Designing a minibinder for a clostridial GNAT family acetyltransferase

The target is a GNAT family acetyltransferase from Clostridia.

Target sequence: MAMIDPNGIMPLNFFKYKGVYTGQHNGMRYMLKQTGEKPDLKLSACVWRGPYASCAVKEEDKTTEIFELTEDGRLAAVEWIRQQYESRLDYWKAAPSIKDAVPIVHE

Starting binder sequence: GMSQKELEKLLRKLLPGLTKKEAKKFAKLFIKFLAKAKSAKEALKYKMILANELKKVVKKSFTKKQKKKAKSIQGFEDKSGGVEAIFEAMN

Predicted structure:
Amino acid sequence: MAMIDPNGIMPLNFFKYKGVYTGQHNGMRYMLKQTGEKPDLKLSACVWRGPYASCAVKEEDKTTEIFELTEDGRLAAVEWIRQQYESRLDYWKAAPSIKDAVPIVHE
Amino acid sequence: GMSQKELEKLLRKLLPGLTKKEAKKFAKLFIKFLAKAKSAKEALKYKMILANELKKVVKKSFTKKQKKKAKSIQGFEDKSGGVEAIFEAMN
Repeated sequence: MAMIDPNGIMPLNFFKYKGVYTGQHNGMRYMLKQTGEKPDLKLSACVWRGPYASCAVKEEDKTTEIFELTEDGRLAAVEWIRQQYESRLDYWKAAPSIKDAVPIVHE
Repeated sequence: GMSQKELEKLLRKLLPGLTKKEAKKFAKLFIKFLAKAKSAKEALKYKMILANELKKVVKKSFTKKQKKKAKSIQGFEDKSGGVEAIFEAMN
């Protein structure tokens, strides 16, 4: 299987209808979602170190990039996520394992 | 990898409102779908099915505190619900 394969990520229409998709790869978690306001809706790609979900991670610990809400934009967003993974391998590998994660009540 | 029993324990840890019966059911499903997927697209399909089924149980039977704990790992505001993290732990 290709690492972070665009065929393993929801299609463009999912995001056009306000779908939010998350995934992970070897300690890196990521989120794709629609952002902005009509008529200038965009696709947001965000990465952060696991094991916690986006809601439990500070904004300063996330890296975000904005893409066009088009199929070319979706493919570019996935490629950007792959590049984020490859550019910081040691950082992602240092993430605590989900096996050792303790669920928390966060604010 | 991870045995069925280890996965059951992990599921009840991450999803503290699951019963033993529910954890066994989901553990079997995770193992089945991991083995069955032949492509990235098929794996996505199975992950979304699992995420939806987990959300139903969480919505129906977890307390407010248990929902918050589950959300910290799973997220649940998205369709995939952190089930990819569970699949990764199985490798």

Every structure and change in binding described here is a computational prediction, not a measurement.

Candidate 1. Judged against the starting binder, our first template, K13E+L44I+S80D has a far looser predicted hold on the target. In the template, K13 hydrogen-bonds to the backbone of target K99 and A101, S80 bonds to that of target T22, and L44 nestles against target G8, I9, M10 and Y21. The candidate cannot be placed reliably. Acidic side chains make poor partners for backbone carbonyls, which may matter, but no single replacement can be blamed.

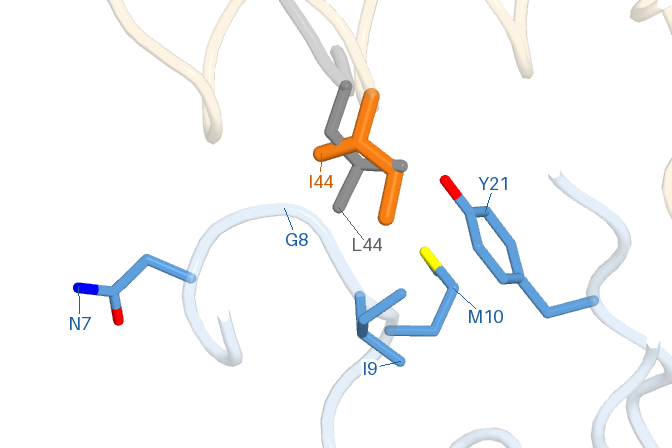
L44I, with the old side chain in gray, the new one in orange, and target N7, G8, I9, M10 and Y21 in blue. Here and below, any dashes link polar atoms that lie close in one sampled model; the text goes by what most predictions agree on, which may be fewer bonds.

Candidate 2. For L10V+I73V+E88R, the modelled interface binds far worse. V10 gains contact with target K99, and V73 keeps the isoleucine's partners. R88 still touches target Q24 but lacks the glutamate's hydrogen bonds to Q24 and the N26 backbone, while binder A89 leaves target K99. These contacts do not settle which replacement causes so large a drop.

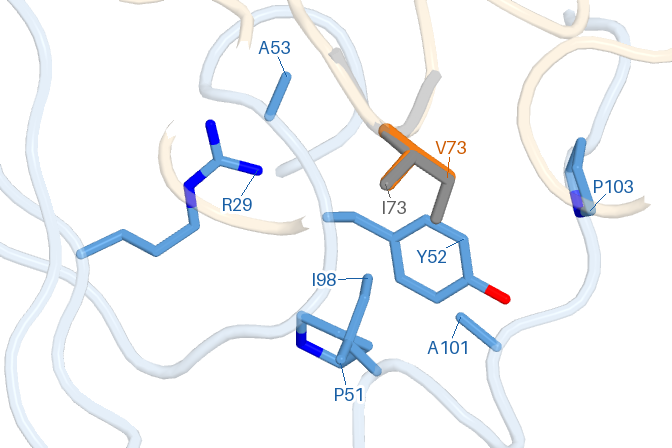
I73V among target R29, Y52, I98 and P103.

Candidate 3. Introducing K69E+I86A+E88D keeps predicted affinity about the same, so the template stays. E69 holds target P103 but lets go of V105, and A86 gives up a faint contact with target I98. The shorter D88 still hydrogen-bonds to target Q24 without reaching H25 or N26, suggesting that some contacts here are dispensable.

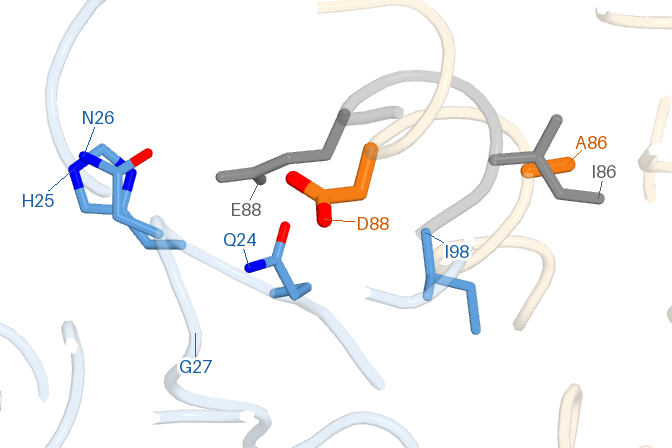
E88D and I86A with target Q24, H25, N26 and I98.

Candidate 4. The expectation is that E53Q+K71Y leaves binding essentially unchanged, and the template stands. Binder position 53 has no lasting target contact with either side chain. K71 rests against target C55, whereas Y71 only grazes target A53, C55 and H106, so the ring seems to find little surface to cover.

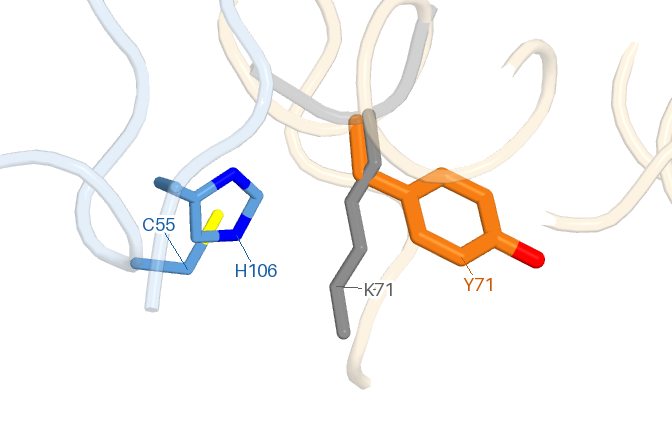
K71Y near target C55 and H106.

Candidate 5. Compared with the template, M2L+K69L has a firmer predicted hold, and it becomes the new template. L2 touches target K99 as the methionine does. On binder helix 4, L69 keeps the lysine's contacts with target P103 and V105 and adds I104. Leucine plausibly suits this nonpolar stretch better than a charged residue, though its effect cannot be separated from that of M2L. Binder D78 loses a hydrogen bond to target T22.

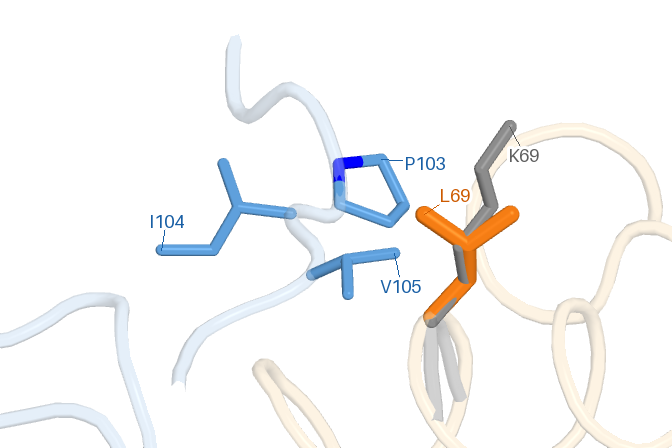
K69L beside target P103, I104 and V105.

Candidate 6. With A40K+K59E+I73V, the interface is computed to bind far worse. In the template, A40 lies against target D5 and N7, I73 sits among target Y52, I98 and P103, and K59 has no steady partner on the target. No trustworthy complex emerges for the candidate, so contacts cannot explain the loss.

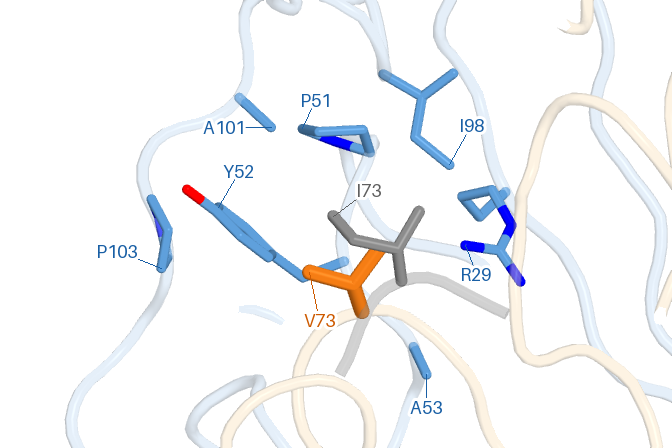
I73V with target Y52, I98, A101 and P103.

Candidate 7. Putting K41Q+D78R+E84D into the binder sharply lowers its predicted affinity. The template's K41 only brushes target N7, but D78 and E84 lie along a target strand, at V20 and T22 and at G23 and Q24 respectively. A long, positive arginine may fit poorly in the short aspartate's place, although the candidate's position is too uncertain to check this.

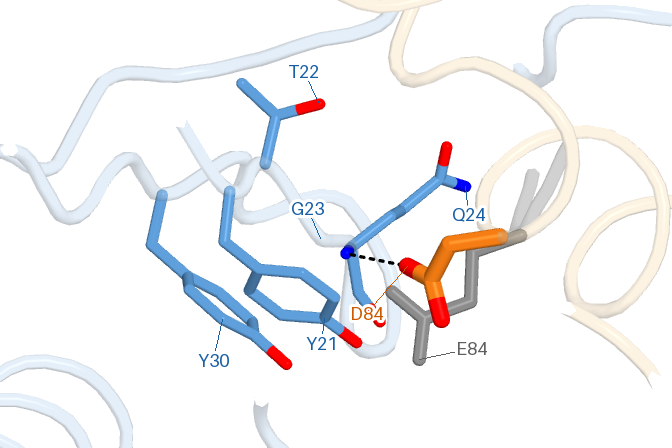
E84D alongside target Y21, T22, G23 and Q24.

Candidate 8. The prediction is that A40K+I73V+K79M strengthens binding, and all three replacements enter the template. K40 stays against target D5, a favorable neighbor for a positive charge, and hydrogen-bonds to the backbone of target A2. V73 keeps the isoleucine's contacts and adds target A101. M79 gives up contact with target F14 and a backbone bond to V20, while neighboring binder D78 gains a bond to target T22 and contact with M31. Candidate 6 shares A40K+I73V, so the contrast points to harm from K59E, help from K79M, or both.

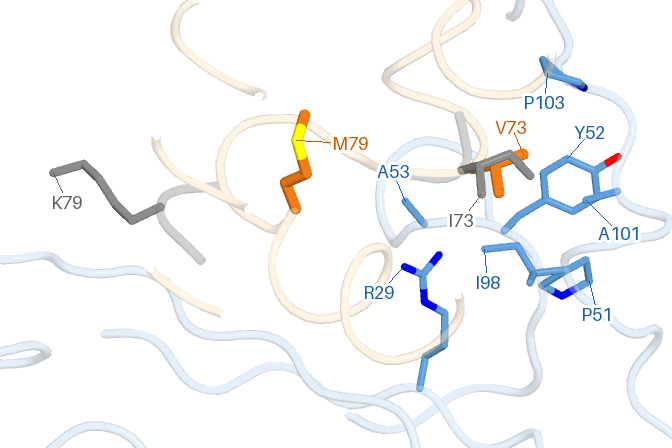
I73V and K79M, shown with target R29, Y52, I98, A101 and P103.

Candidate 9. Next to the template, K65E+K68L+E84D has a modelled hold that is neither firmer nor looser, and it is not carried forward. E65 loses target V105, while L68 touches it as the lysine does. D84 preserves both the packing against target Q24 and the hydrogen bond to its backbone, so the shorter acid appears sufficient here.

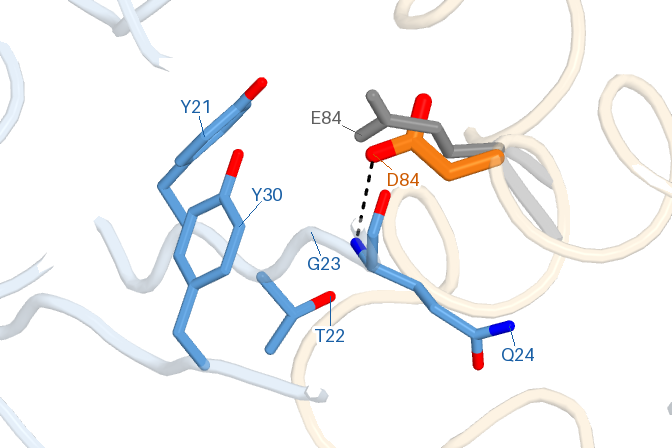
E84D near target G23, Q24 and Y30.

Candidate 10. For K40W+K47G, the predicted interface binds far worse. W40 spreads over target A2, M3, D5 and G8 but loses the lysine's hydrogen bond. G47 has no side chain to maintain the bond and packing with target Y21, and nearby binder L44 and M48 also shed contacts. Glycine may loosen binder helix 3, or the bulky tryptophan may shift it.

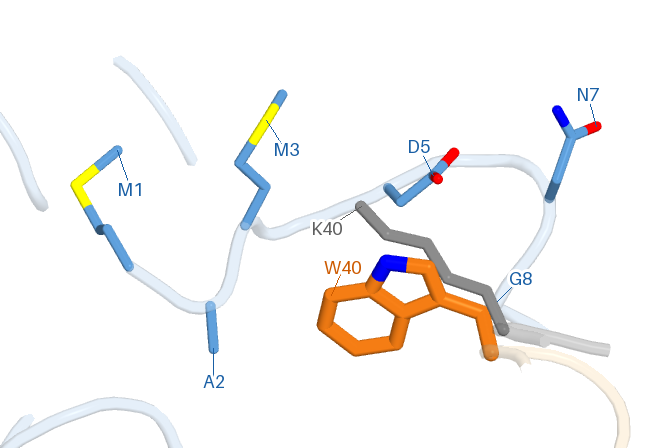
K40W with target A2, M3, D5 and G8.

Candidate 11. Introducing K13Y+V73F+S80Q greatly lowers computed affinity. Y13 keeps the hydrogen bond to the backbone of target A101 but loses the one to K99. F73 no longer touches target I98, and Q80 bonds to target V20 and T22 but leaves Y21. Binder L69 also loses target P103 and I104, hinting that the large ring at position 73 displaces helix 4.

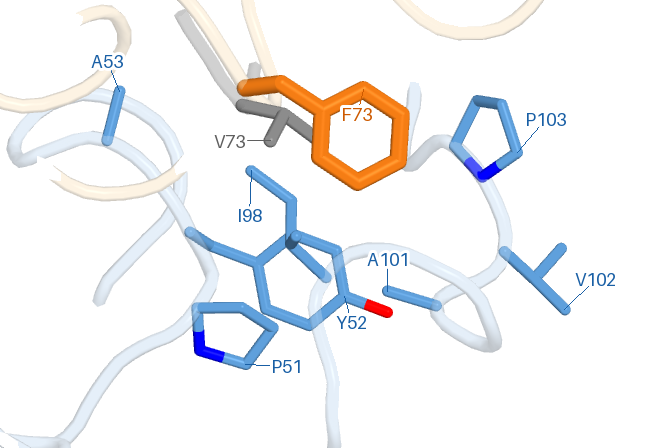
V73F among target Y52, I98, A101 and P103.

Candidate 12. L2Q+L10H is expected to weaken binding severely. Both template leucines lie against target K99, whose long hydrocarbon stem offers a nonpolar surface despite its charged tip. More polar side chains may cover it poorly or disturb the binder's own packing. With no dependable placement for the candidate, both ideas remain tentative.

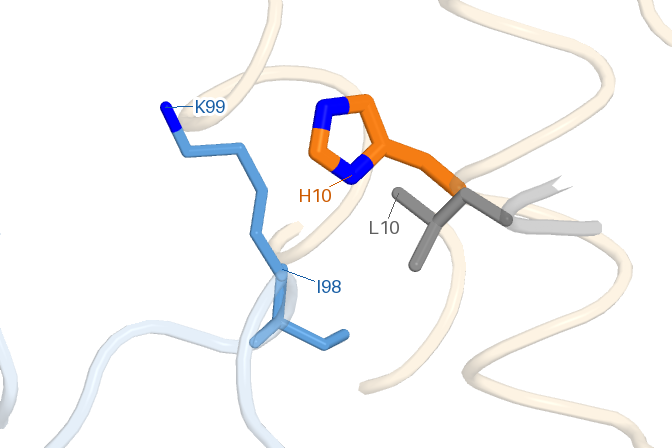
L10H laid onto the template's pose, beside target I98 and K99.

Candidate 13. Judged against the template, L44H+K71R+E88K has a far looser predicted hold. The template's K71 hardly engages the target, E88 bonds to target Q24 and N26, and L44 covers target G8, I9, M10 and Y21. How the candidate would sit is unclear, but polar histidine seems a poor match for that largely nonpolar patch.

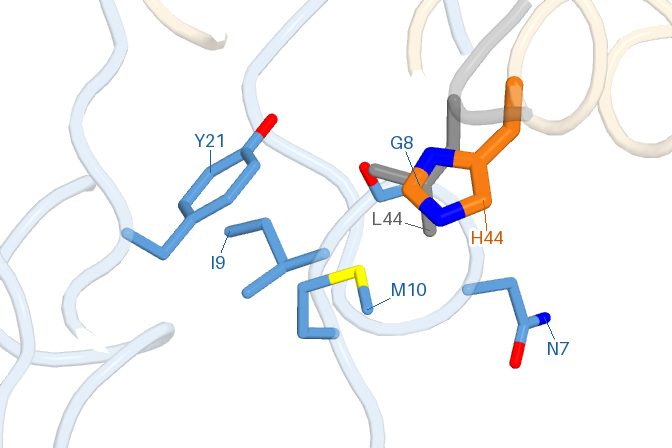
L44H with target G8, I9, M10 and Y21.

Candidate 14. With E53K+K71Y+Q74W, the modelled interface binds better, and this becomes the template. K53 makes no steady target contact, Y71 skims target A53 and C55, and W74 skims target R29 and A53, much like the residues they replace. Elsewhere, binder L14 gains target A101 and P103 and binder E77 gains target V20, while some other contacts disappear. The direct contacts do not explain the gain, which may come from a subtle change in how the binder sits.

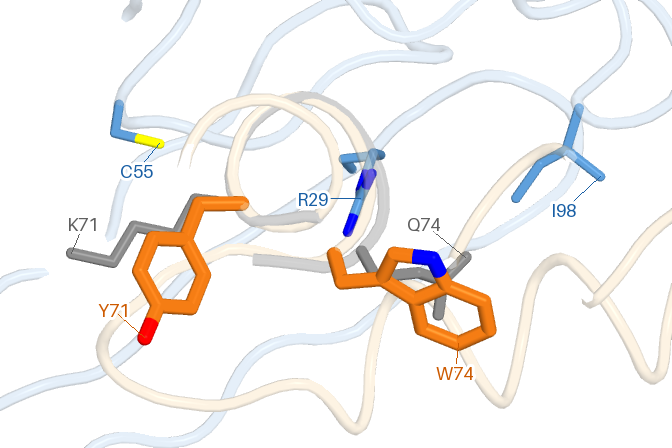
Q74W and K71Y with target R29, C55 and I98.

Candidate 15. Bringing K41Y+D78S+G81F into the binder steeply lowers its predicted affinity. Y41 loses target N7, and S78 trades the aspartate's side-chain bonds with target T22 for a bond to the V20 backbone. F81 keeps the glycine's backbone bonds to target T22 and adds packing on T22, G23, Q24, R29 and I98. However, binder V73 loses target I98 and binder E84 loses target Q24, so the ring may wedge apart surfaces that already fit.

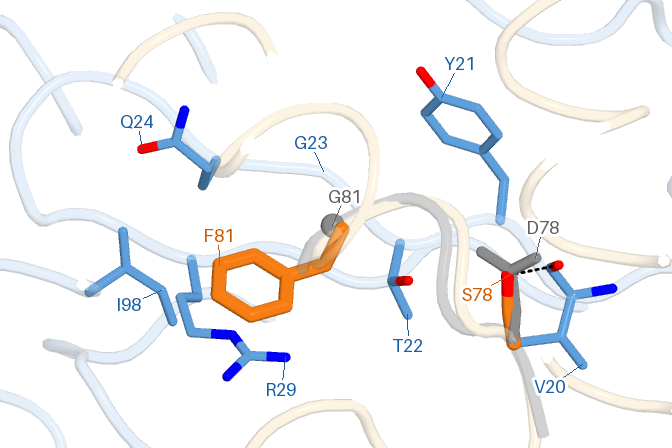
G81F and D78S with target V20, T22, Q24, R29 and I98.

Candidate 16. The expectation for K47R+E88R is that binding stays about level, and the template is kept. R47 retains the hydrogen bond to target Y21 and adds one to the G8 backbone. R88 loses the bond to target Q24 but rests against it and bonds to N26. Those partners are neutral and polar, which may be why a charge reversal is tolerated here.

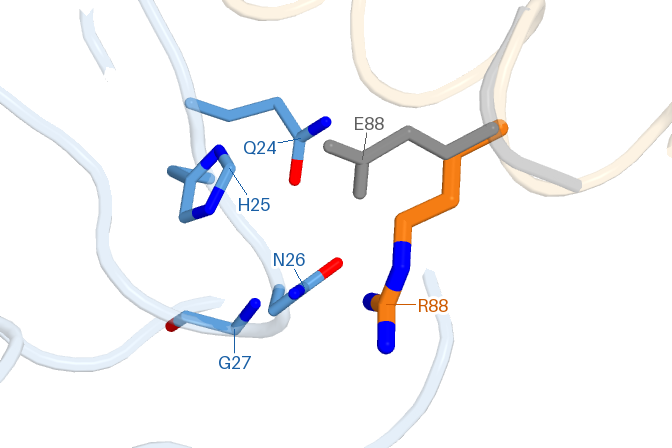
E88R beside target Q24, H25 and N26.

Candidate 17. Relative to the template, S72T+E77N+A85L has a looser computed hold. T72 keeps the serine's bonds to target A53 and I104 and adds contact with A56, N77 stays on target V20, and L85 reaches target R29 as well as Q24 and I98. Yet binder V73 and I86 both lose target I98, so the added bulk may come at the expense of existing packing.

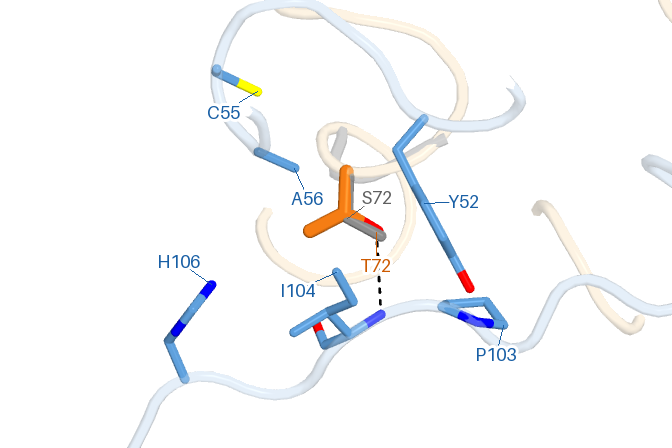
S72T near target Y52, A56, I104 and H106.

Candidate 18. For K41M+L44I+S72E, the interface is predicted to bind far worse. M41 only grazes target N7, I44 loses target G8, and nearby binder M48 loses target M10. E72 swaps the serine's hydrogen bond to the backbone of target I104 for one to H106, while binder L69 loses I104. Either the altered branching at position 44 or the longer side chain at 72 could spoil the fit.

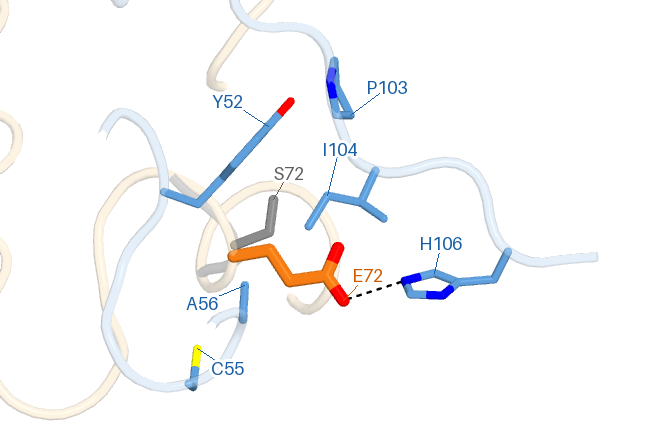
S72E with target A56, P103, I104 and H106.

Candidate 19. Introducing L10I+L14T+K68S keeps predicted affinity roughly where it is, and the template is unchanged. I10 holds target K99 as the leucine does. The smaller T14 only brushes target I98, A101 and P103, and binder K13 loses its bond to A101. Where K68 makes only glancing contacts, the backbone of S68 bonds to target H106, perhaps offsetting those losses.

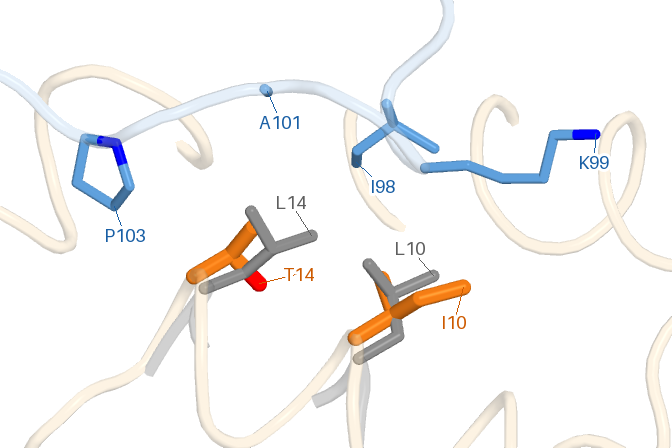
L14T and L10I with target I98, K99, A101 and P103.

The best design overall is candidate 14, which carries M2L+A40K+E53K+K69L+K71Y+I73V+Q74W+K79M. Its interface is modelled with confidence, and it is predicted to bind far better than the starting binder.

Final binder sequence: GLSQKELEKLLRKLLPGLTKKEAKKFAKLFIKFLAKAKSKKEALKYKMILANKLKKVVKKSFTKKQKKLAYSVWGFEDMSGGVEAIFEAMN

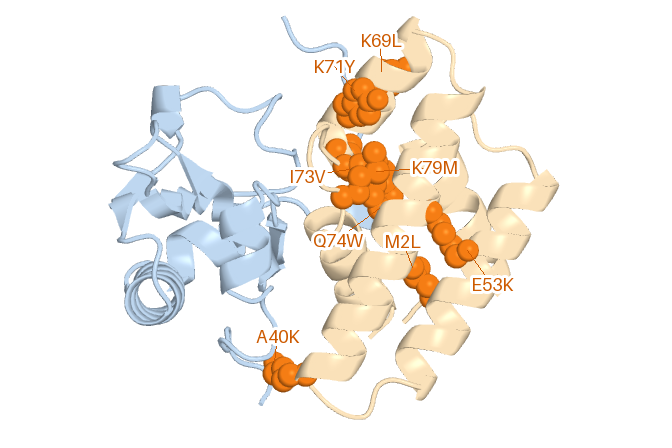
The whole final complex, with the target in pale blue, the binder in pale orange, and side chains that differ from the start as orange spheres.

So what does this target want? Because the replacements come in groups, preferences at single positions are inferences. The predictions favor medium-sized nonpolar side chains over target Y52, I98 and P103 to V105, supplied by binder L14, L69 and V73, though threonine is tolerated at 14. Binder L2 and L10 cover target K99, while binder K13 and S72 donate hydrogen bonds to nearby target backbone. At binder position 10, isoleucine is tolerated, whereas valine and histidine appear only in much weaker predicted binders.

On binder helix 3, the predictions favor leucine at 44 against target G8 to M10, lysine at 40 beside target D5, and lysine or arginine at 47 bonding to target Y21. Along the target strand around T22, they favor compact binder residues that make hydrogen bonds: D78, S80 and, through its backbone, G81. Binder positions 84 and 88 accept some other polar side chains.

The replacements to avoid are those that accompany predicted losses: aromatic bulk at binder positions 40, 73 or 81, larger side chains at 72, 80 or 85, isoleucine or histidine at 44, glycine at 47, and the removal of K13 or D78. Several of these add contacts locally while others vanish nearby, so the predictions favor preserving the fit of the whole interface over enlarging any one side chain.